Minibinder design against a HAD-IB family hydrolase

The target is a HAD-IB family hydrolase, or possibly one domain of it, from a Candidatus Parcubacteria bacterium. The site is a largely hydrophobic helical surface bordered by polar and charged loops.

Target sequence: MKIAAFFDVDNVLVAGQTQQLMIFHFFRKRKIKFEKIPLLLRISLWFLLYKIGVVSEGFGLMEEGYKLVKGLRVQEFNDLLYNFFKSEVKPRIYPQALEKINFHKKQGHEIVLVSKSNKNLVDIIKNYLQLSFSIATELEVENEILTGKIKGDIIHGEKKLEAIKKLVPEKEWNLKESYAYGDHYSDLPLLRAVKHACVVNPDRKLKKEAEKNGWPIFYWQLKT

Starting binder, 63 residues: DRDILELLFEVFEAMNYFERYGDDPAIRSRLERAIERFLRRLRERGYPRLAEILEALFRIYLQ

This is the structural model for those sequences.
């Protein structure tokens, strides 16, 4: 049985929300085809309503956002993501997250990224940091072309734990000796399933739960 | 359409700063100006009803 360390990406490993950063980057670099601009406007107005508090959930935003990449060859998409990674993601990796990753490497733990972000981007981050494995939202591909749809489930909330549990027999992970790092109340199923629940820059609900359970709370920032 | 999106992204960027540093009057003013530019362009492009609705929502958000 192996000890794993499960890291969320958004607001845990990387400062910010990678999908938002990605869309801004592609727009500003003129990588969004002109026929997709009306869709981007609609998605952006939906996101505004979400930030203002008119709508409470942003799940449809993620699904609609991937329609922007419909028709791209997978290799083209990966090349765009690598450039996005270099310019926007790499500078936003928390130094304190790297310290925890180094601790887990020294302990011989398997380090696993678990993220709602697309697996193509998450795998770029995994490879850059030389990590063991990733569990992330998969994009549907037909004949090496992105269909604009998500394949299977968005890796969020309970779906994170479900996806991990499906891999336990093959990976031989011992969750009751393992670590998990999360920032959002939706991470509770995974945080409750491991021995070492670690909370990073939490929302108010997760902070209260961490205090109740005696889970360590970390406040990470980019310039220290 | 492209200029509307650029102005809307400026609003999002200003909202991110406001959420982090909203106690600073300069940061609040930056957000208010970004909103005003965005709403003005919506009205210029023929969306006065949408601009009216969004202006009301922004007022609530800024309270």
């Amino acid at each position: 049985m192996k000890i794993a360390a499960f890291f969320d990406v958004d607001n845990v490993l990387v400062a910010g929300q990678t999908q938002q950063l990605m869309i801004f980057h592609f727009f500003r670099k003129r990588k969004i085809k002109f026929e997709k601009i009306p869709l981007l406007l609609r998605i952006s107005l939906w996101f505004l309503l979400y930030k203002i508090g008119v709508v409470s959930e942003g799940f449809g935003l993620m699904e609609e956002g991937y329609k922007l990449v419909k028709g791209l060859r997978v290799q083209e998409f990966n090349d765009l993501l690598y450039n996005f990674f270099k310019s926007e993601v790499k500078p936003r990796i928390y130094p304190q997250a790297l310290e925890k990753i180094n601790f887990h490497k020294k302990q011989g733990h398997e380090i696993v990224l678990v993220s709602k972000s697309n697996k193509n981007l998450v795998d770029i981050i995994k490879n850059y940091l030389q990590l063991s494995f990733s569990i992330a939202t998969e994009l549907e591909v037909e004949n090496e072309i992105l269909t604009g749809k998500i394949k299977g489930d968005i890796i969020h909330g309970e779906k994170k734990l479900e996806a991990i549990k499906k891999l336990v027999p093959e990976k031989e992970w011992n969750l009751k000796e393992s670590y998990a790092y999360g920032d959002h109340y939706s991470d509770l199923p995974l945080l409750r399933a491991v021995k070492h629940a670690c909370v990073v820059n939490p929302d108010r609900k997760l902070k209260k739960e961490a205090e109740k359970n005696g889970w360590p709370i970390f406040y990470w920032q980019l310039k220290t | 359409d492209r200029d509307i999106l650029e102005l809307l992204f400026e609003v999002f960027e200003a909202m991110n700063y406001f959420e982090r540093y909203g106690d600073d009057p300069a940061i609040r003013s930056r957000l208010e100006r970004a909103i005003e530019r965005f709403l003005r362009r919506l009205r210029e492009r023929g969306y006065p009803r949408l601009a009216e609705i969004l202006e009301a929502l922004f007022r609530i958000y800024l309270q």

All structures and binding effects here are inferred by computation, not observed. Each step mutates the baseline, the best binder so far. Mutated residues belong to the binder, and the partners they touch belong to the target.

1. The binder is changed by leucine 5 to isoleucine, phenylalanine 12 to threonine and tyrosine 61 to phenylalanine. The starting baseline has no reliable placement on the target, so its contacts are unknown. The predicted effect on binding is impairment. The variant is also unplaced, leaving the cause open, and is dropped.

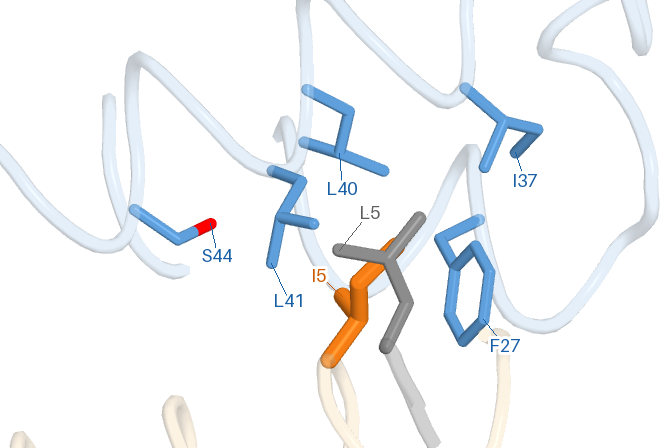
Leucine 5 to isoleucine near target Phe27, Leu40 and Leu41, with old side chains gray, new ones orange and target residues blue. The close-ups each come from a single predicted structure, whose polar contacts are dashed; the text counts only contacts that most of the models share.

2. Glutamate 6 to tryptophan, leucine 50 to phenylalanine and leucine 57 to valine alter helices 1 and 3, again without known contacts. Together they are likely a setback. No dependable pose emerges to explain why, and the baseline stands.

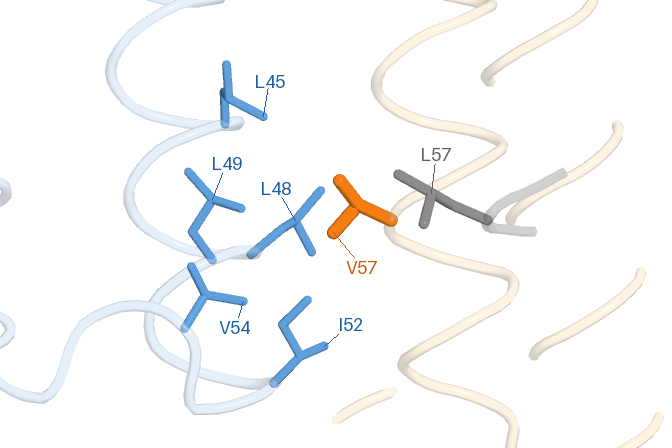
Leucine 57 to valine near target Leu48, Ile52 and Val54.

3. Methionine 15 to tryptophan and phenylalanine 38 to methionine replace residues with no established partners in helices 1 and 2. The pair is predicted to weaken binding. Placement remains uncertain, and neither is kept.

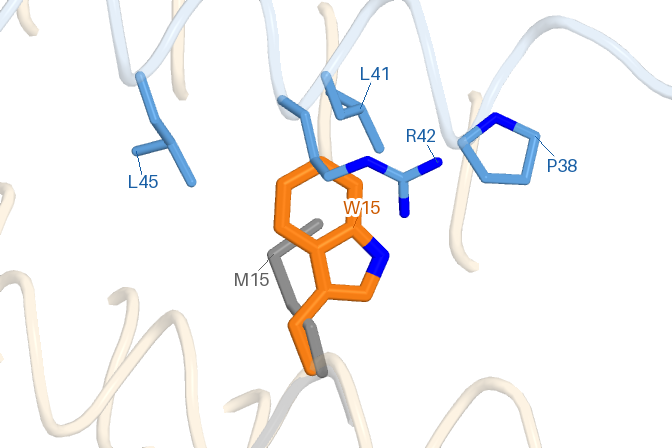
Methionine 15 to tryptophan near target Leu41 and Leu45, with the old binder overlaid on the new pose.

4. Leucine 5 to isoleucine returns with glutamate 19 to aspartate, both in the still unplaced helix 1. The variant shows better predicted binding and becomes the baseline. A credible pose appears: Ile5 packs against target Phe27, Leu40 and Leu41, and Asp19 forms a salt bridge with Lys51. Hydrophobic packing and charge pairing may anchor opposite ends of the helix, though Ile5 did not suffice in step 1.

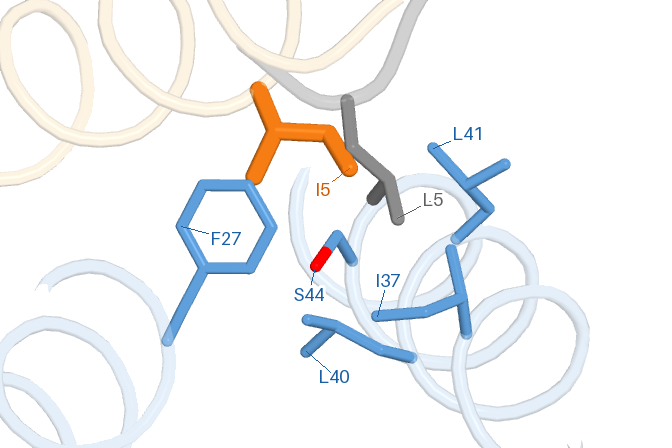
Leucine 5 to isoleucine beside target Phe27, Leu40 and Leu41.

5. Next come isoleucine 5 to histidine and phenylalanine 9 to tryptophan. Ile5 sits on target Phe27, Leu40 and Leu41, and Phe9 on Phe24 and Leu40. Modelled binding is far weaker than the baseline's, so both are rejected. The pose becomes unreliable, perhaps because this greasy patch tolerates neither a polar ring nor extra bulk.

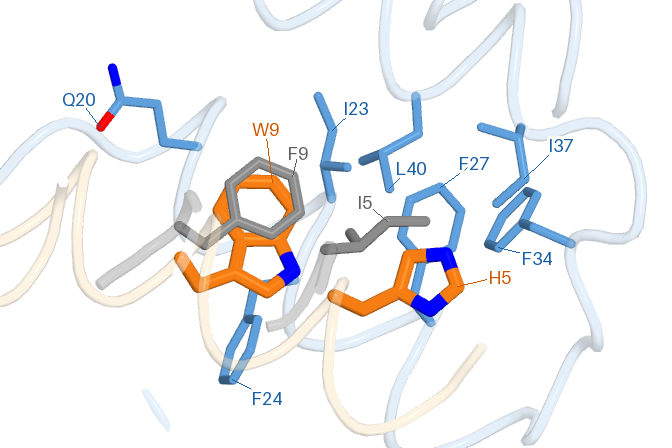
Isoleucine 5 to histidine and phenylalanine 9 to tryptophan near target Phe24, Phe27 and Leu40.

6. The mutations are isoleucine 4 to valine, glutamate 13 to phenylalanine and asparagine 16 to aspartate. Ile4 has no steady partner, Glu13 pairs with target Arg92, and Asn16 grazes Gln17. Predicted affinity turns out higher, and all are kept. Phe13 packs against Gln20, Leu21 and Phe24, while Val4 stays free and Asp16 only brushes Gly16 and Gln17. Burying a ring plausibly outweighs the lost salt bridge.

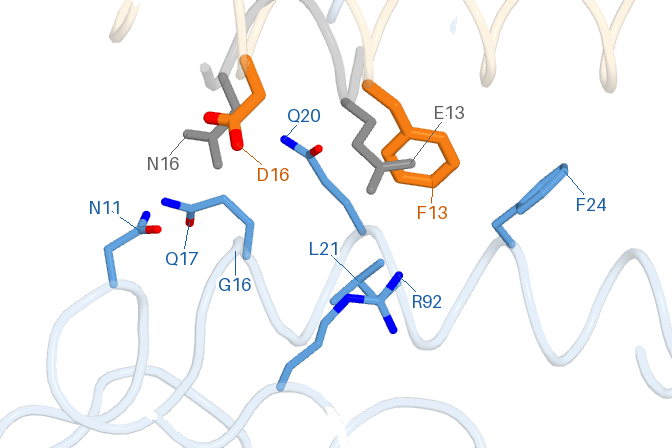
Glutamate 13 to phenylalanine and asparagine 16 to aspartate near target Gln17, Leu21, Phe24 and Arg92.

7. The binder takes leucine 8 to glutamine, tyrosine 21 to phenylalanine and isoleucine 27 to valine. Only Leu8 has a steady partner, target Ser44. The computed result is enhanced binding, giving a new baseline. Gln8 hydrogen-bonds to Ser44 and packs along Leu45 and Leu48, Phe21 reaches Asn201, and Val27 stays clear. Glutamine may suit a hydroxyl set among leucines, although neighboring contacts also shift.

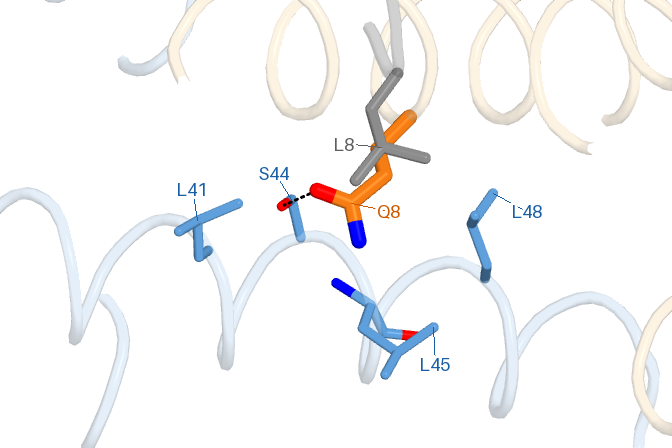
Leucine 8 to glutamine beside target Ser44, Leu45 and Leu48.

8. Isoleucine 5 to valine and glutamine 8 to histidine alter the contacts around target Leu41 and Ser44, while leucine 57 to phenylalanine alters those with Ile52 and Val54. The set is likely a major setback and is discarded. Val5 loses Leu41, and His8 keeps its Ser44 bond but loses Leu45 and Leu48. Phe57 gains leucine contacts, which apparently cannot offset a looser helix 1.

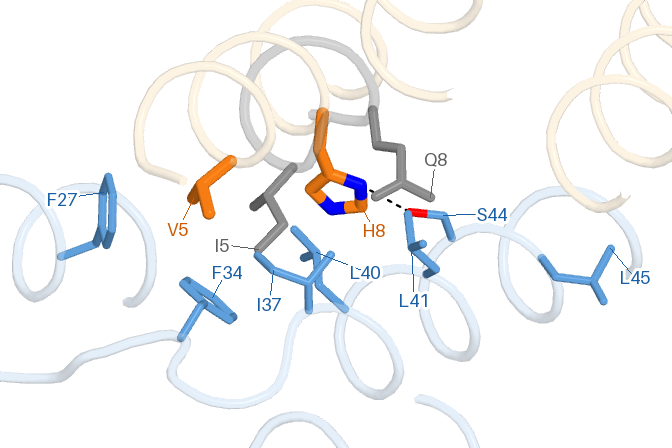
Isoleucine 5 to valine and glutamine 8 to histidine near target Leu41, Ser44 and Leu45.

9. This step combines phenylalanine 9 to alanine, phenylalanine 58 to alanine and tyrosine 61 to leucine. Phe9 nests among target Gln20, Ile23, Phe24, Leu40, Ser44 and Phe47. Phe58 rests on Ile52, and Tyr61 skims Lys51 and Ile52. The mutations are predicted to weaken binding greatly and are rejected. No trustworthy pose survives, and emptying the Phe9 pocket is the leading suspect.

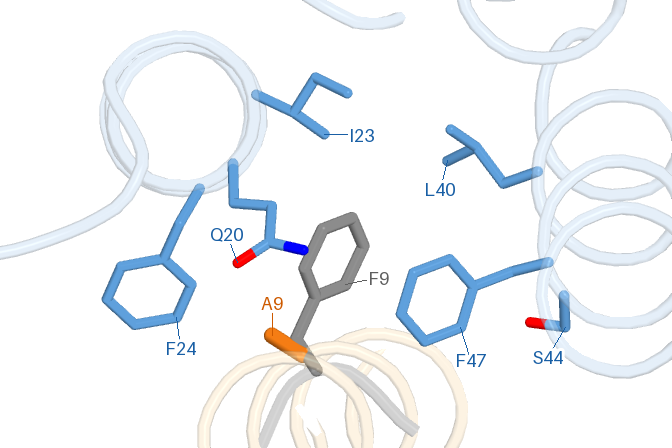
Phenylalanine 9 to alanine among target Ile23, Phe24, Leu40 and Phe47.

10. Arginine 2 to glutamine accompanies aspartate 16 to glutamate and aspartate 19 to glutamate. Arg2 hydrogen-bonds to the target's Phe27 backbone, both aspartates pair with Lys51, and Asp16 also bonds to Asn11 and Gln17. The variant shows much poorer predicted binding and is dropped. The salt bridges persist, but the Phe27 and Gln17 bonds go. Longer acids may displace the helix, though the contacts hardly explain so large a loss.

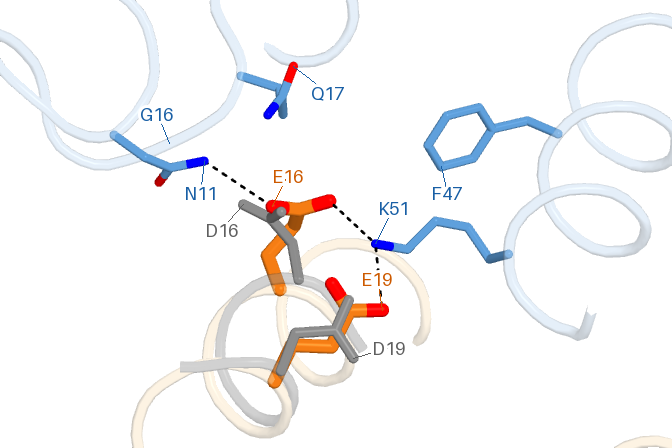
Aspartate 16 to glutamate and aspartate 19 to glutamate near target Asn11, Gln17 and Lys51.

11. Under assessment are aspartate 1 to methionine, methionine 15 to alanine and tyrosine 61 to phenylalanine. Asp1 grazes target Leu41, Met15 packs on Lys51 and Ile52, and Tyr61 brushes that pair. Computed binding is stronger than the baseline's, and all carry forward. Met1 covers Leu41, Ala15 retains Lys51, and Phe61 settles against Ile52. Less polar groups probably suit these hydrophobic edges.

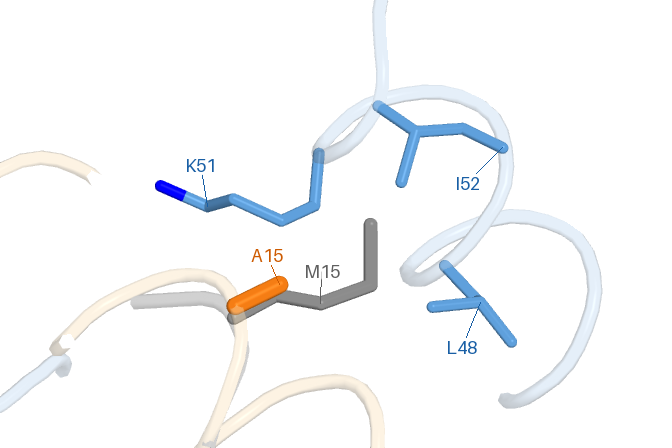
Methionine 15 to alanine near target Leu48, Lys51 and Ile52.

12. Phenylalanine 12 to threonine is paired with leucine 57 to alanine. Phe12 touches target Gln17, Gln20, Phe47 and Lys51, and Leu57 touches Val54. Predicted affinity turns out higher, making this the baseline. Thr12 keeps Phe47 and hydrogen-bonds to the Leu48 backbone, while Ala57 makes only glancing contact. Smaller residues may seat the binder better. Thr12 also appeared in step 1, so its value may depend on context.

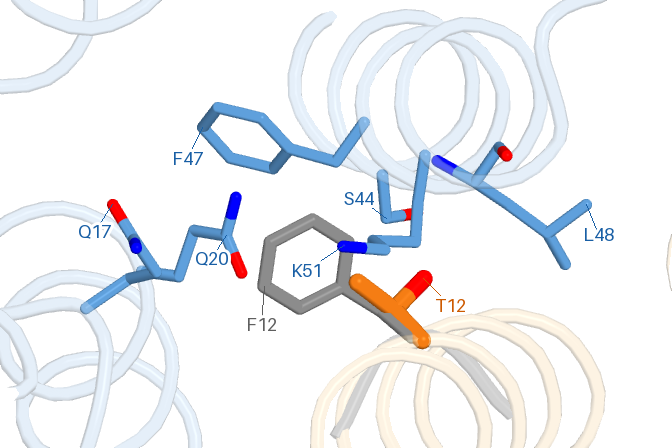
Phenylalanine 12 to threonine near target Phe47, Leu48 and Lys51.

13. The binder receives arginine 2 to glutamate and glutamate 44 to aspartate. Arg2 bonds to the target's Phe27 backbone but lies near the like-charged Arg30, and Glu44 has no steady partner. Essentially no net effect is predicted, so the baseline stays. Glu2 trades the hydrogen bond for a salt bridge with Arg30, seemingly an even exchange.

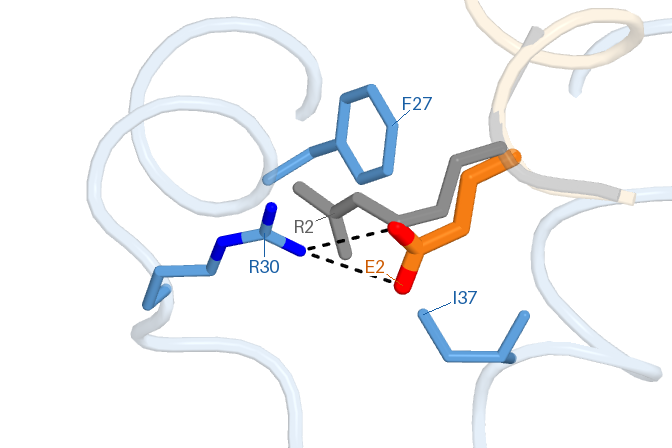
Arginine 2 to glutamate beside target Phe27 and Arg30.

14. Arginine 2 to leucine joins aspartate 16 to serine and arginine 20 to leucine. Arg2 contacts target Phe27 and Arg30, and Asp16 engages Asn11 and Lys51. Arg20 pairs with Asp183 and bonds to the Asp183 and Asn201 backbones. The combination is likely a setback and is not kept. Leu2 packs on Phe27 and Ile37, but Ser16 scarcely reaches Lys51 and Leu20 disengages. Dismantling the polar network is the probable cost.

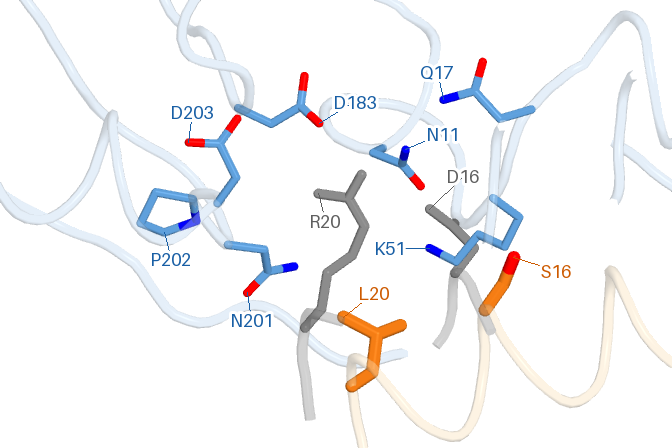
Aspartate 16 to serine and arginine 20 to leucine near target Asn11, Lys51 and Asp183.

15. In phenylalanine 38 to leucine and phenylalanine 61 to tyrosine, the old rings rest on target Leu48 and Ile52 respectively, and Phe61 has a backbone hydrogen bond to Arg204. Binding is predicted to be about unchanged, and the baseline holds. Leu38 merely brushes Leu48, while Tyr61 keeps Ile52 but loses the bond. The lost contacts appear to be secondary.

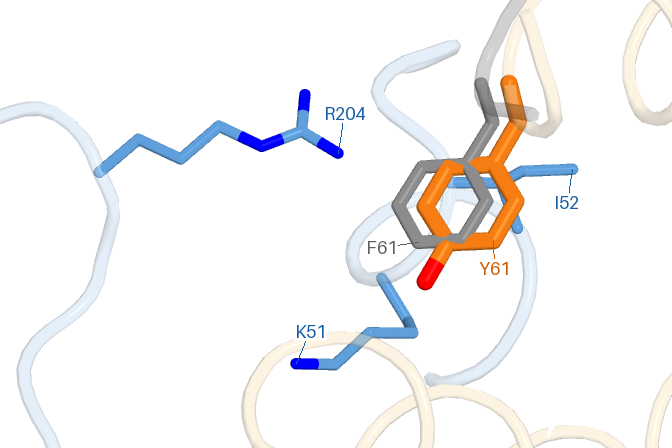
Phenylalanine 61 to tyrosine near target Ile52 and Arg204.

16. Arginine 2 to glutamate recurs, now with arginine 40 to glutamine. Arg2 lies against target Phe27 and Arg30, while Arg40 has no lasting contact. The variant shows roughly unchanged predicted binding and is set aside. Glu2 again pairs with Arg30, suggesting that position 2 tolerates either charge.

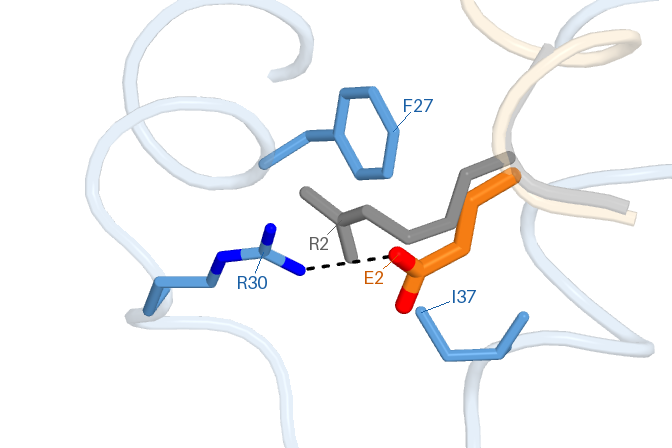
Arginine 2 to glutamate with target Phe27, Arg30 and Ile37.

17. This variant carries glutamine 8 to isoleucine, aspartate 19 to methionine and phenylalanine 21 to aspartate. Gln8 bonds to target Ser44 and the Leu41 backbone, Asp19 bridges Lys51 and Arg204, and Phe21 rests on Asn201. Modelled binding is far weaker than the baseline's, and all are rejected. Ile8 still packs but cannot hydrogen-bond, Met19 forfeits the salt bridges, and Asp21 disengages. Packing alone seems unable to replace the polar anchors.

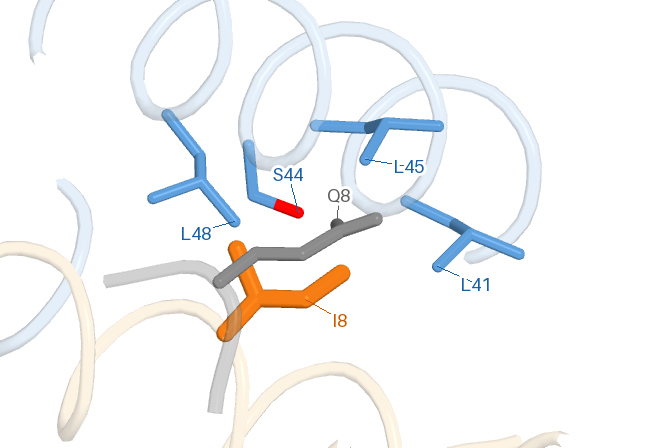
Glutamine 8 to isoleucine beside target Leu41, Ser44, Leu45 and Leu48.

18. Valine 4 to threonine comes with phenylalanine 58 to serine. Val4 touches target Leu41, and Phe58 covers Leu48 and Ile52. Predicted affinity turns out lower, so the baseline remains. Thr4 keeps Leu41, but Ser58 has no steady partner and binder Asp19 loses its bridge to Lys51. The missing ring is the likelier cause.

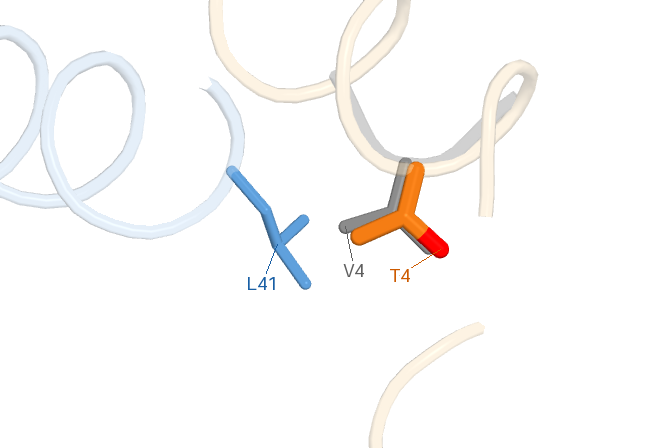
Valine 4 to threonine beside target Leu41.

The best design is the step 12 variant, which accumulates the mutations of steps 4, 6, 7, 11 and 12. It has a confident modelled interface and far better predicted binding than the start.

Final binder: MRDVIELQFEVTFAADYFDRFGDDPAVRSRLERAIERFLRRLRERGYPRLAEILEAAFRIFLQ

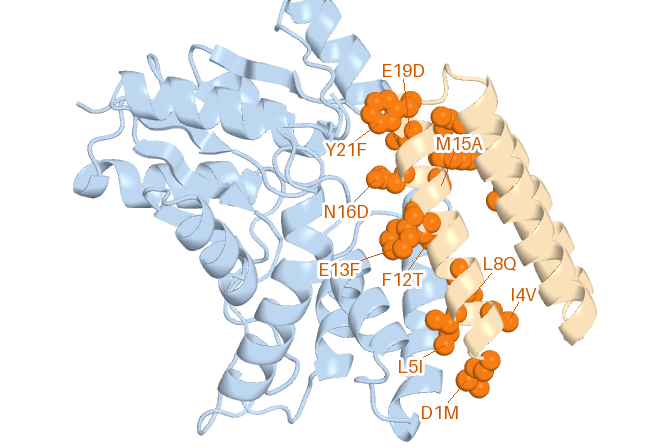
The final complex, with the target pale blue, the binder pale orange and side chains that differ from the start as orange spheres.

Because mutations came in groups, individual preferences are inferences. The predictions favor a binder whose first helix lays Ile5, Phe9 and Phe13 across the target's hydrophobic face around Leu21, Phe24, Phe27, Leu40 and Leu41. Binder position 8 suits glutamine, which can both pack and hydrogen-bond at target Ser44, and positions 12, 15 and 57 accept small residues. Farther along, the predictions favor short acids at 16 and 19 for target Lys51 and Arg204, and arginine at 20 for Asp183. From helix 3, aromatic rings at 58 and 61 cover target Leu48 and Ile52. Binder position 2 takes either charge. The changes to avoid are shrinking or enlarging Phe9, making Ile5 smaller or polar, replacing Gln8, lengthening the aspartates, neutralizing the charged cluster and removing the ring at 58.